Target, protein S100: MPSELETAMESLIMVFHRYAGKEGRSGTLTRRELRILMENELSGFLKSQKDPTFVDRIMKDLDANGDGEVDFEEFVSLVLGLSIACEACYRVDLRKSQSWNL

Starting binder, an 84-residue minibinder: GKSLTEKIIEQLKKISKKSRIAIDIIVEILEEEEEEEEEEEGEEGEALRGAIILRIIIIIIRAFRKDTKELTKLFREFLEERNQ

Co-folded model of the target and the binder:
Amino acid sequence: MPSELETAMESLIMVFHRYAGKEGRSGTLTRRELRILMENELSGFLKSQKDPTFVDRIMKDLDANGDGEVDFEEFVSLVLGLSIACEACYRVDLRKSQSWNL
Amino acid sequence: GKSLTEKIIEQLKKISKKSRIAIDIIVEILEEEEEEEEEEEGEEGEALRGAIILRIIIIIIRAFRKDTKELTKLFREFLEERNQ
């Protein structure tokens, strides 16, 4: 049986291709497909942002070659960026809790 | 040589060290920004925090782009080996 890490990596690949295959045979996400992916798979995070332009701003940066599509490597960059930002926010909230909750 | 698994672990360790440094810097930036915002108005502080978080996510994506490219290449090779 695969390890938890191997399972997590396989899940990332499965999620990516679930949405990337809808508009053809390419292994990339269009802007529309990325929006749908984030709305379905990252809905809790997006709810906290309440910013309808969030996906457009992220897509502009992820699309390094300017062709309007995101490959798997760029998708992994997004996942890493979200993970690091969430960890930093958690640490800030923890410091406030330790300082203010006596 | 090193196995593909060992190469993946080494790349994850490299990313982890870089992430730790980045998190320390980001925490200082967030605390500095929130202290200034708390002096002005509380509800506006939450909206500004959201905008700052978006900027930070974009900065991290750019800073780690090469690291994730290498990790993804190694992971793809690992899965191709396993499928054989």
């Amino acid at each position: 049986m695969p390890s938890e890490l191997e399972t997590a990596m396989e899940s990332l690949i499965m999620v990516f291709h679930r949405y990337a295959g809808k508009e053809g045979r390419s292994g990339t996400l269009t802007r529309r497909e990325l929006r749908i992916l984030m709305e379905n798979e990252l809905s809790g995070f997006l709810k906290s942002q309440k910013d309808p332009t969030f996906v457009d701003r992220i897509m502009k940066d992820l699309d390094a070659n300017g062709d309007g599509e995101v490959d798997f490597e760029e998708f992994v960059s997004l996942v890493l960026g979200l993970s690091i930002a969430c960890e930093a926010c958690y640490r800030v909230d923890l410091r406030k809790s330790q300082s203010w909750n006596l | 040589g090193k196995s593909l698994t060992e190469k993946i672990i080494e790349q994850l360790k490299k990313i982890s060290k870089k992430s730790r440094i980045a998190i320390d810097i980001i925490v200082e930036i967030l605390e500095e920004e929130e202290e200034e915002e708390e002096e002005e108005e509380g509800e506006e502080g939450e909206a500004l925090r959201g905008a700052i978080i978006l900027r930070i996510i974009i900065i991290i994506i750019r800073a780690f782009r090469k690291d994730t490219k290498e990790l993804t290449k190694l992971f793809r090779e690992f899965l191709e080996e396993r499928n054989q």

The site is largely helical. It combines nonpolar target residues, including Met9, Phe54, Leu80, Ile84 and Ala88, with charged ones such as Asp61 and Arg91. Two binder helices lie against it. All structures and binding outcomes here are computed, not measured. Mutations always refer to the binder.

Problem. Is the L54F/R65M candidate predicted to bind more strongly than the starting design?

Solution. No, it appears weaker. In helix 2, binder Leu54 packs against target Phe54, Arg57 and Ile58, while binder Arg65 forms a salt bridge with target Asp61. Methionine cannot supply that charge, and phenylalanine may crowd its neighbours, but the candidate has no reliable pose to check.

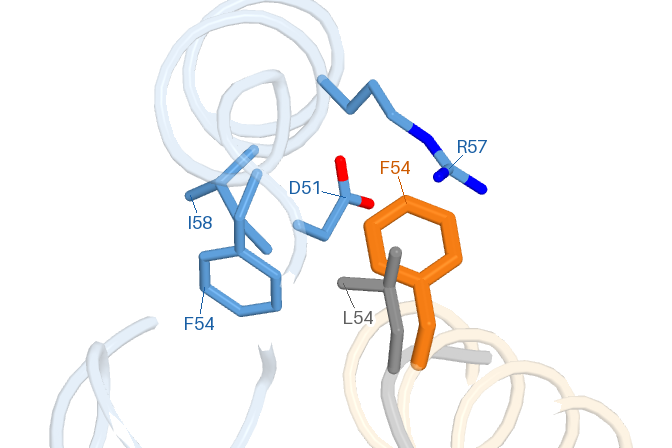
L54F beside target Phe54, Arg57 and Ile58, with the old side chain gray, the new one orange and target residues blue. These views use one predicted model apiece and draw its polar contacts as dashes; the text follows the consensus of the predictions, so the two can differ.

Problem. Does I23M/F75Y reduce binding?

Solution. Yes, a reduction is predicted. Binder Ile23, in helix 1, rests on target Glu87 and Arg91, and binder Phe75, in helix 2, on target Met9. Added flexibility or the new hydroxyl could be responsible; the pose is too uncertain to say.

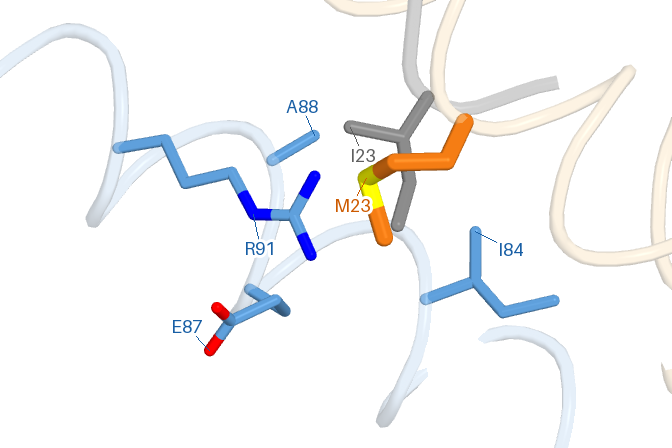
I23M with target Ile84, Glu87, Ala88 and Arg91.

Problem. Predict the consequence of G50S/F64W for target engagement.

Solution. Probably weaker engagement. In helix 2, binder Gly50 only grazes target Gln49, whereas Phe64 lies against target Leu80 and Ile84. Tryptophan may be too bulky there, although no dependable pose emerges.

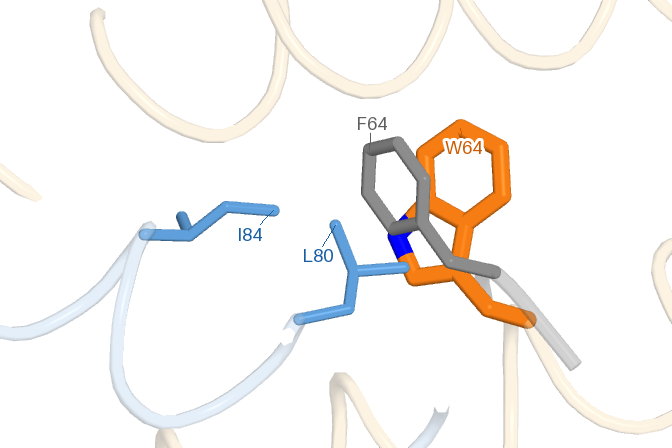
F64W with target Leu80 and Ile84.

Problem. Is I58V/F78M an improvement or a regression?

Solution. A predicted regression, with no settled pose. Binder Ile58 touches target Asp61, and binder Phe78 touches target Glu6. Both mutations shrink helix 2 side chains, possibly thinning the packing. The starting design remains the running best.

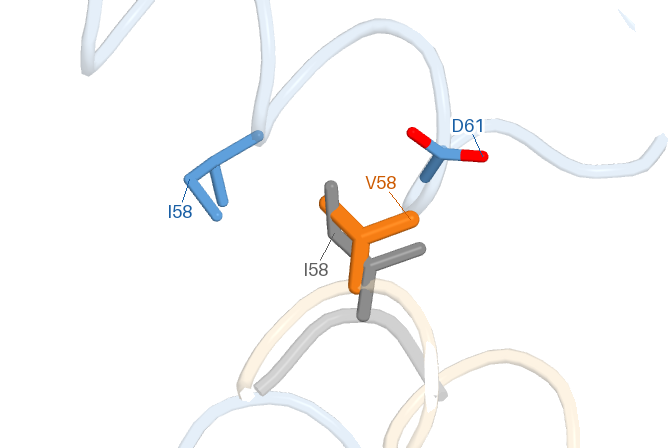
I58V with target Ile58 and Asp61.

Problem. Is F75M/L79Y predicted to bind more strongly?

Solution. Yes, it appears stronger. Binder Met75 keeps the contact with target Met9 and adds target Phe72. Binder Tyr79 packs against target Ile13, which leucine scarcely reached. Together they seem to cover this nonpolar patch more fully, and both enter the running best.

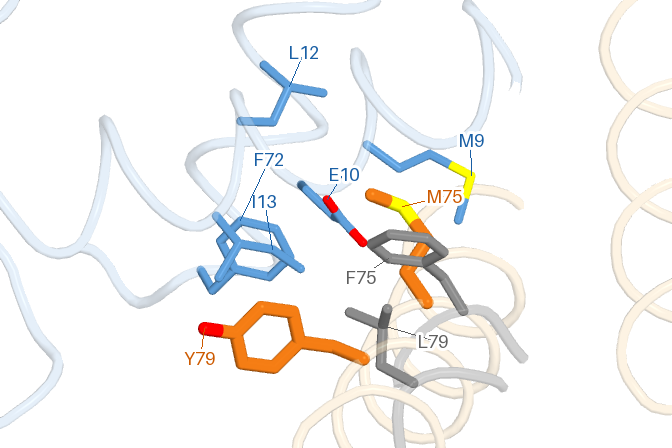
F75M and L79Y with target Met9, Ile13 and Phe72.

Problem. Does T68N/R82N reduce binding?

Solution. Yes, sharply, in the prediction. In helix 2, binder Thr68 sits against target Glu73, Val76 and Ser77, and Arg82 pairs with target Glu6 and Glu10. Asparagine lacks both threonine's methyl group and arginine's charge. Either loss might matter, but the new pose is unreliable.

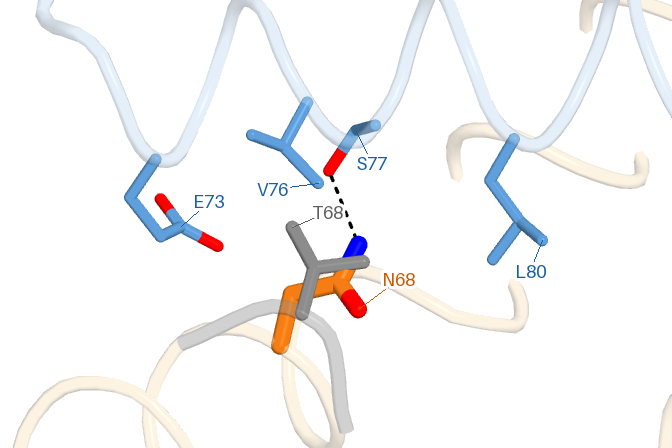
T68N with target Glu73, Val76 and Ser77.

Problem. Predict the consequence of K17A/F78W for engagement.

Solution. Probably stronger engagement. Binder position 17 makes no lasting target contact before or after. Binder Trp78 retains target Glu6 and Met9 and also reaches Glu10, so its broader ring is the likelier contributor, though it is not tested alone. Both mutations carry forward.

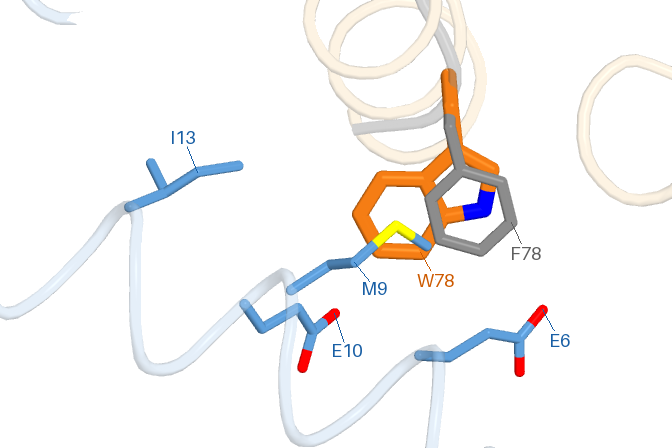
F78W with target Glu6, Met9 and Glu10.

Problem. Is L30M/F64E an improvement or a regression over the running best?

Solution. A large predicted regression. In helix 1, binder Leu30 packs against target Ala88, Cys89 and Val92; methionine loses Ala88. Binder Glu64 gives up target Leu80 and Ile84 altogether, consistent with a charge being unwelcome on that nonpolar surface.

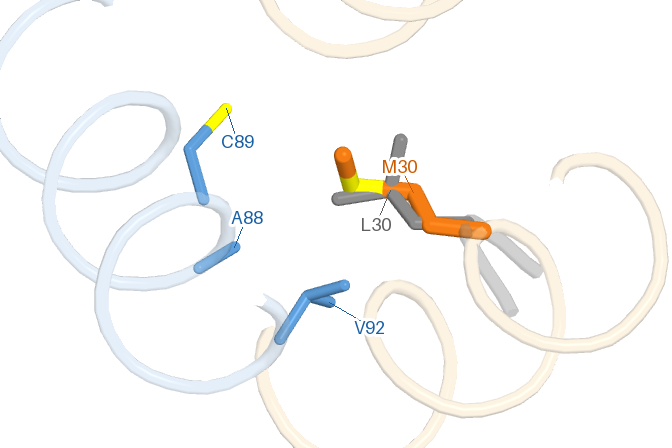
L30M with target Ala88, Cys89 and Val92.

Problem. Is T68V/E80A predicted to bind more strongly?

Solution. No, it appears comparable, and neither mutation is kept. Binder Val68 preserves threonine's packing but cannot hydrogen-bond to target Ser77, suggesting that this bond is dispensable. Binder position 80 has no persistent target contact either way.

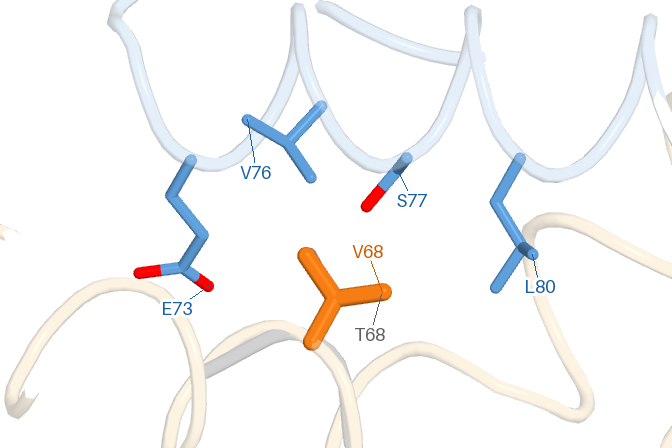
T68V with target Glu73, Val76 and Ser77.

Problem. Does L30P/K69I reduce binding?

Solution. Yes, a large drop is predicted. Binder Pro30 loses all of leucine's contacts, and binder Ile23 leaves target Glu87 and Arg91, perhaps because proline distorts helix 1. In helix 2, Ile69 only brushes target Glu73, against which lysine packed with a complementary charge.

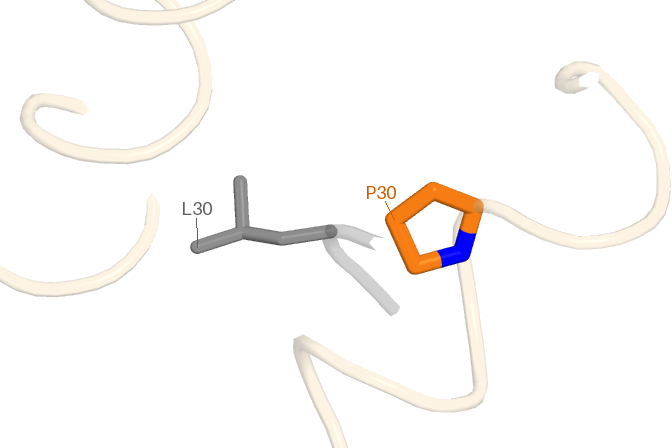
L30P with the old binder overlaid on the new pose and no target residue near enough to draw.

Problem. Predict the consequence of L12Y/F64L for engagement.

Solution. Probably much weaker engagement. Binder Leu12, in helix 1, meets target Leu5, where tyrosine may be oversized. Binder Leu64 stays nonpolar but may cover target Leu80 and Ile84 less well than a ring. Without a trustworthy pose, both explanations are tentative.

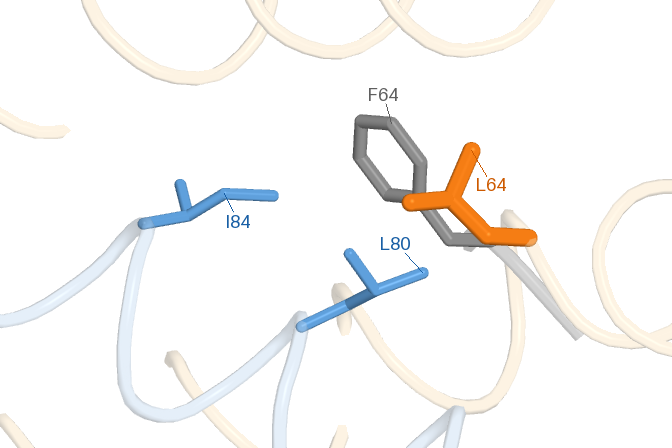
F64L with target Leu80 and Ile84.

Problem. Is T68S/R82M an improvement or a regression?

Solution. A predicted regression. Binder Ser68 keeps the hydrogen bond to target Ser77 but loses packing on Glu73. Binder Met82 forfeits the salt bridges to target Glu6 and Glu10. Keeping the hydroxyl is apparently not enough to offset these losses.

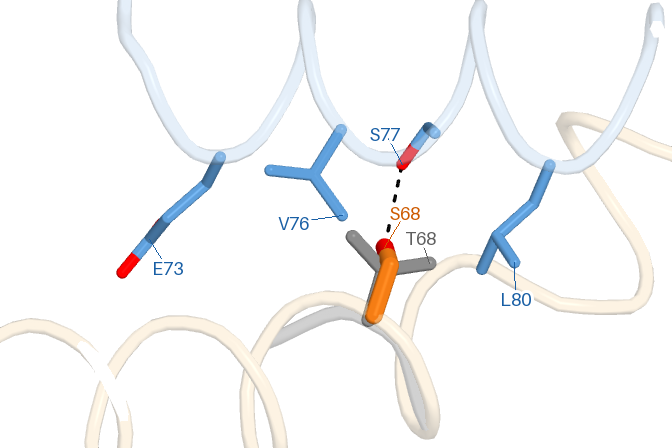
T68S with target Glu73, Val76 and Ser77.

Problem. Is I23Q/F64R predicted to bind more strongly?

Solution. No, it appears far weaker, and its pose is unresolved. Binder Ile23 now touches target Ile84 and Ala88 as well as Glu87 and Arg91, and Phe64 shares Ile84. Placing a polar group and a charge around that hydrophobic residue is plausibly costly.

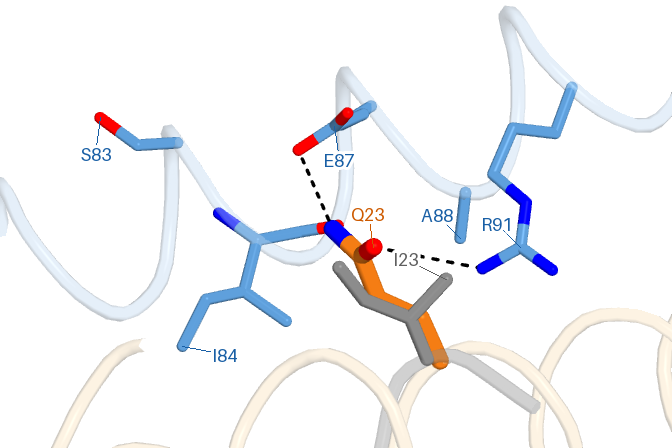
I23Q with target Ile84, Glu87, Ala88 and Arg91.

Problem. Does I23L/I60L reduce binding?

Solution. No, predicted binding holds. Binder Leu23 loses only target Ile84, while Leu60, in helix 2, keeps isoleucine's contacts with target Gly81, Ile84 and Ala85. Conserving size and hydrophobicity seems sufficient. The running best is unchanged.

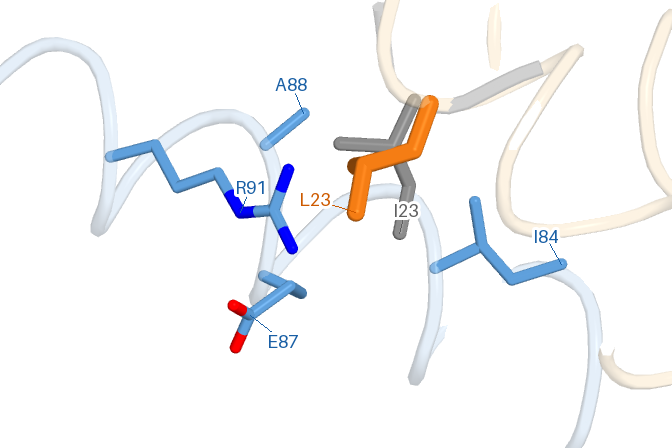
I23L with target Ile84, Glu87, Ala88 and Arg91.

Problem. Predict the consequence of G50S/T68V for engagement.

Solution. Probably stronger engagement, and both mutations carry forward. Binder Val68 again keeps its packing without the hydrogen bond. Binder Ser50 merely skims target Gln49 and Lys50, and binder Glu46 loses its salt bridge to that lysine. These contacts do not explain the gain. Since T68V was neutral alongside E80A, serine may help, perhaps by stiffening helix 2. Its acceptance here also points to F64W in the earlier G50S/F64W loss.

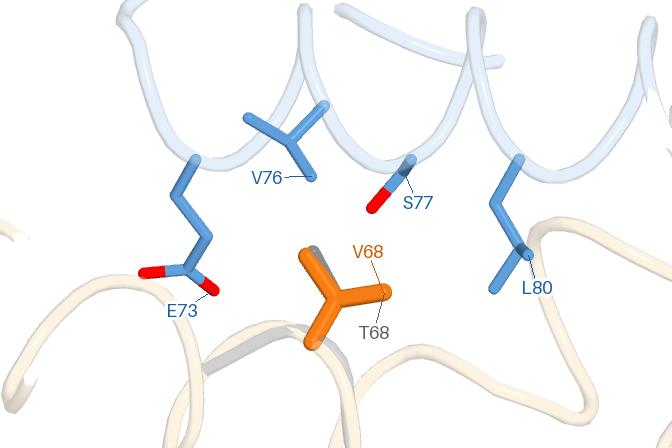
T68V with target Glu73, Val76 and Ser77.

Problem. Is L30K/I60F an improvement or a regression?

Solution. A predicted regression. Binder Lys30 trades leucine's nonpolar packing for a glancing contact with target Cys89. Binder Phe60 gains target Ser77 and Leu80 but loses Ala85, while binder Ile23 loses target Glu87 and Ala88. The charge or the larger ring may be displacing helix 1.

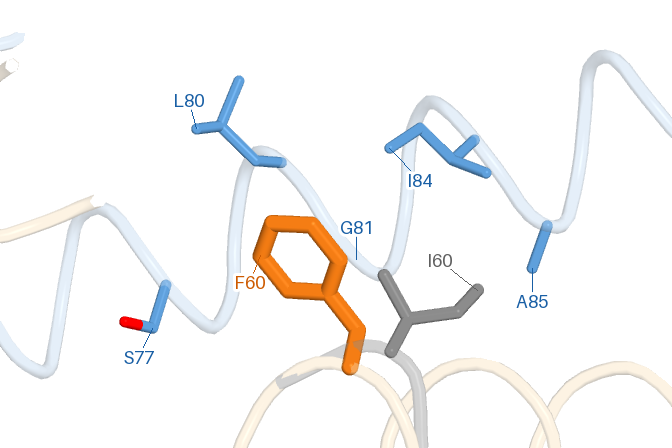
I60F with target Ser77, Leu80, Gly81, Ile84 and Ala85.

Problem. Is S19A/R55Q predicted to bind more strongly?

Solution. No, it appears comparable, and neither is kept. In helix 1, binder Ala19 touches target Ile84 just as serine does, so the hydroxyl seems unnecessary. Binder position 55 has no regular target partner in either form.

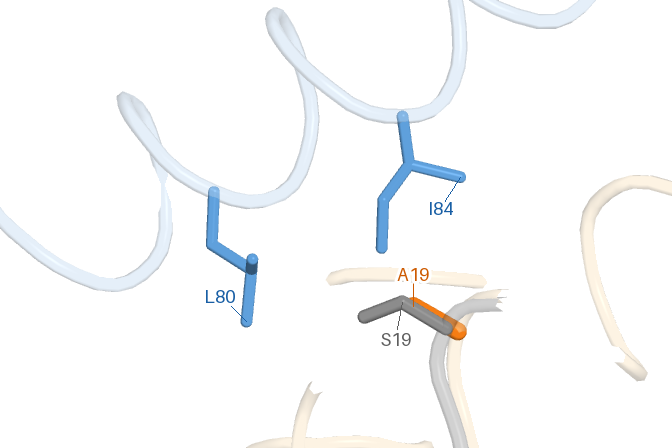
S19A with target Leu80 and Ile84.

Problem. Does T72H/M75W reduce binding?

Solution. Yes, the predicted reduction is large. Binder His72 keeps target Phe72 and Glu73 but loses Val76. Binder Trp75 adds target Leu12 and Ile13 to methionine's contacts. Two larger rings a helical turn apart may strain the fit despite touching more residues.

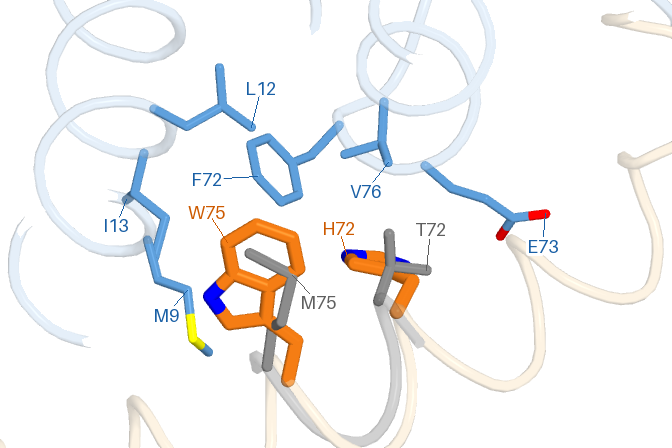
T72H and M75W with target Met9, Leu12, Ile13, Phe72, Glu73 and Val76.

The overall best carries K17A, G50S, T68V, F75M, F78W and L79Y. It has a confidently modelled interface and is predicted to bind far better than the starting design.

Final binder: GKSLTEKIIEQLKKISAKSRIAIDIIVEILEEEEEEEEEEEGEEGEALRSAIILRIIIIIIRAFRKDVKELTKLMREWYEERNQ

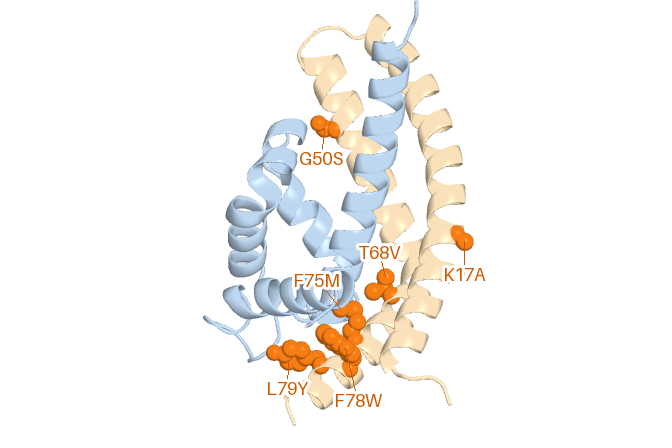
The final complex, with the target pale blue, the binder pale orange and side chains that differ from the start as orange spheres.

For this target, the predictions favor closely fitted nonpolar side chains flanked by complementary charges, although paired mutations leave individual contributions uncertain. Binder Phe64 suits target Leu80 and Ile84, and Leu30 suits target Ala88, Cys89 and Val92; every candidate replacing either fares worse. Binder positions 23 and 60 accept isoleucine or leucine, and position 68 suits the branched shape of valine or threonine. Around target Met9 and Ile13, the favored binder combination is flexible Met75 with aromatic Trp78 and Tyr79.

The predictions also favor retaining binder Leu54 against target Phe54, along with the salt bridges from binder Arg65 to target Asp61 and from binder Arg82 to target Glu10. They disfavor charges on the nonpolar patches, proline within helix 1, and extra bulk at binder positions 60, 64, 72 and 75.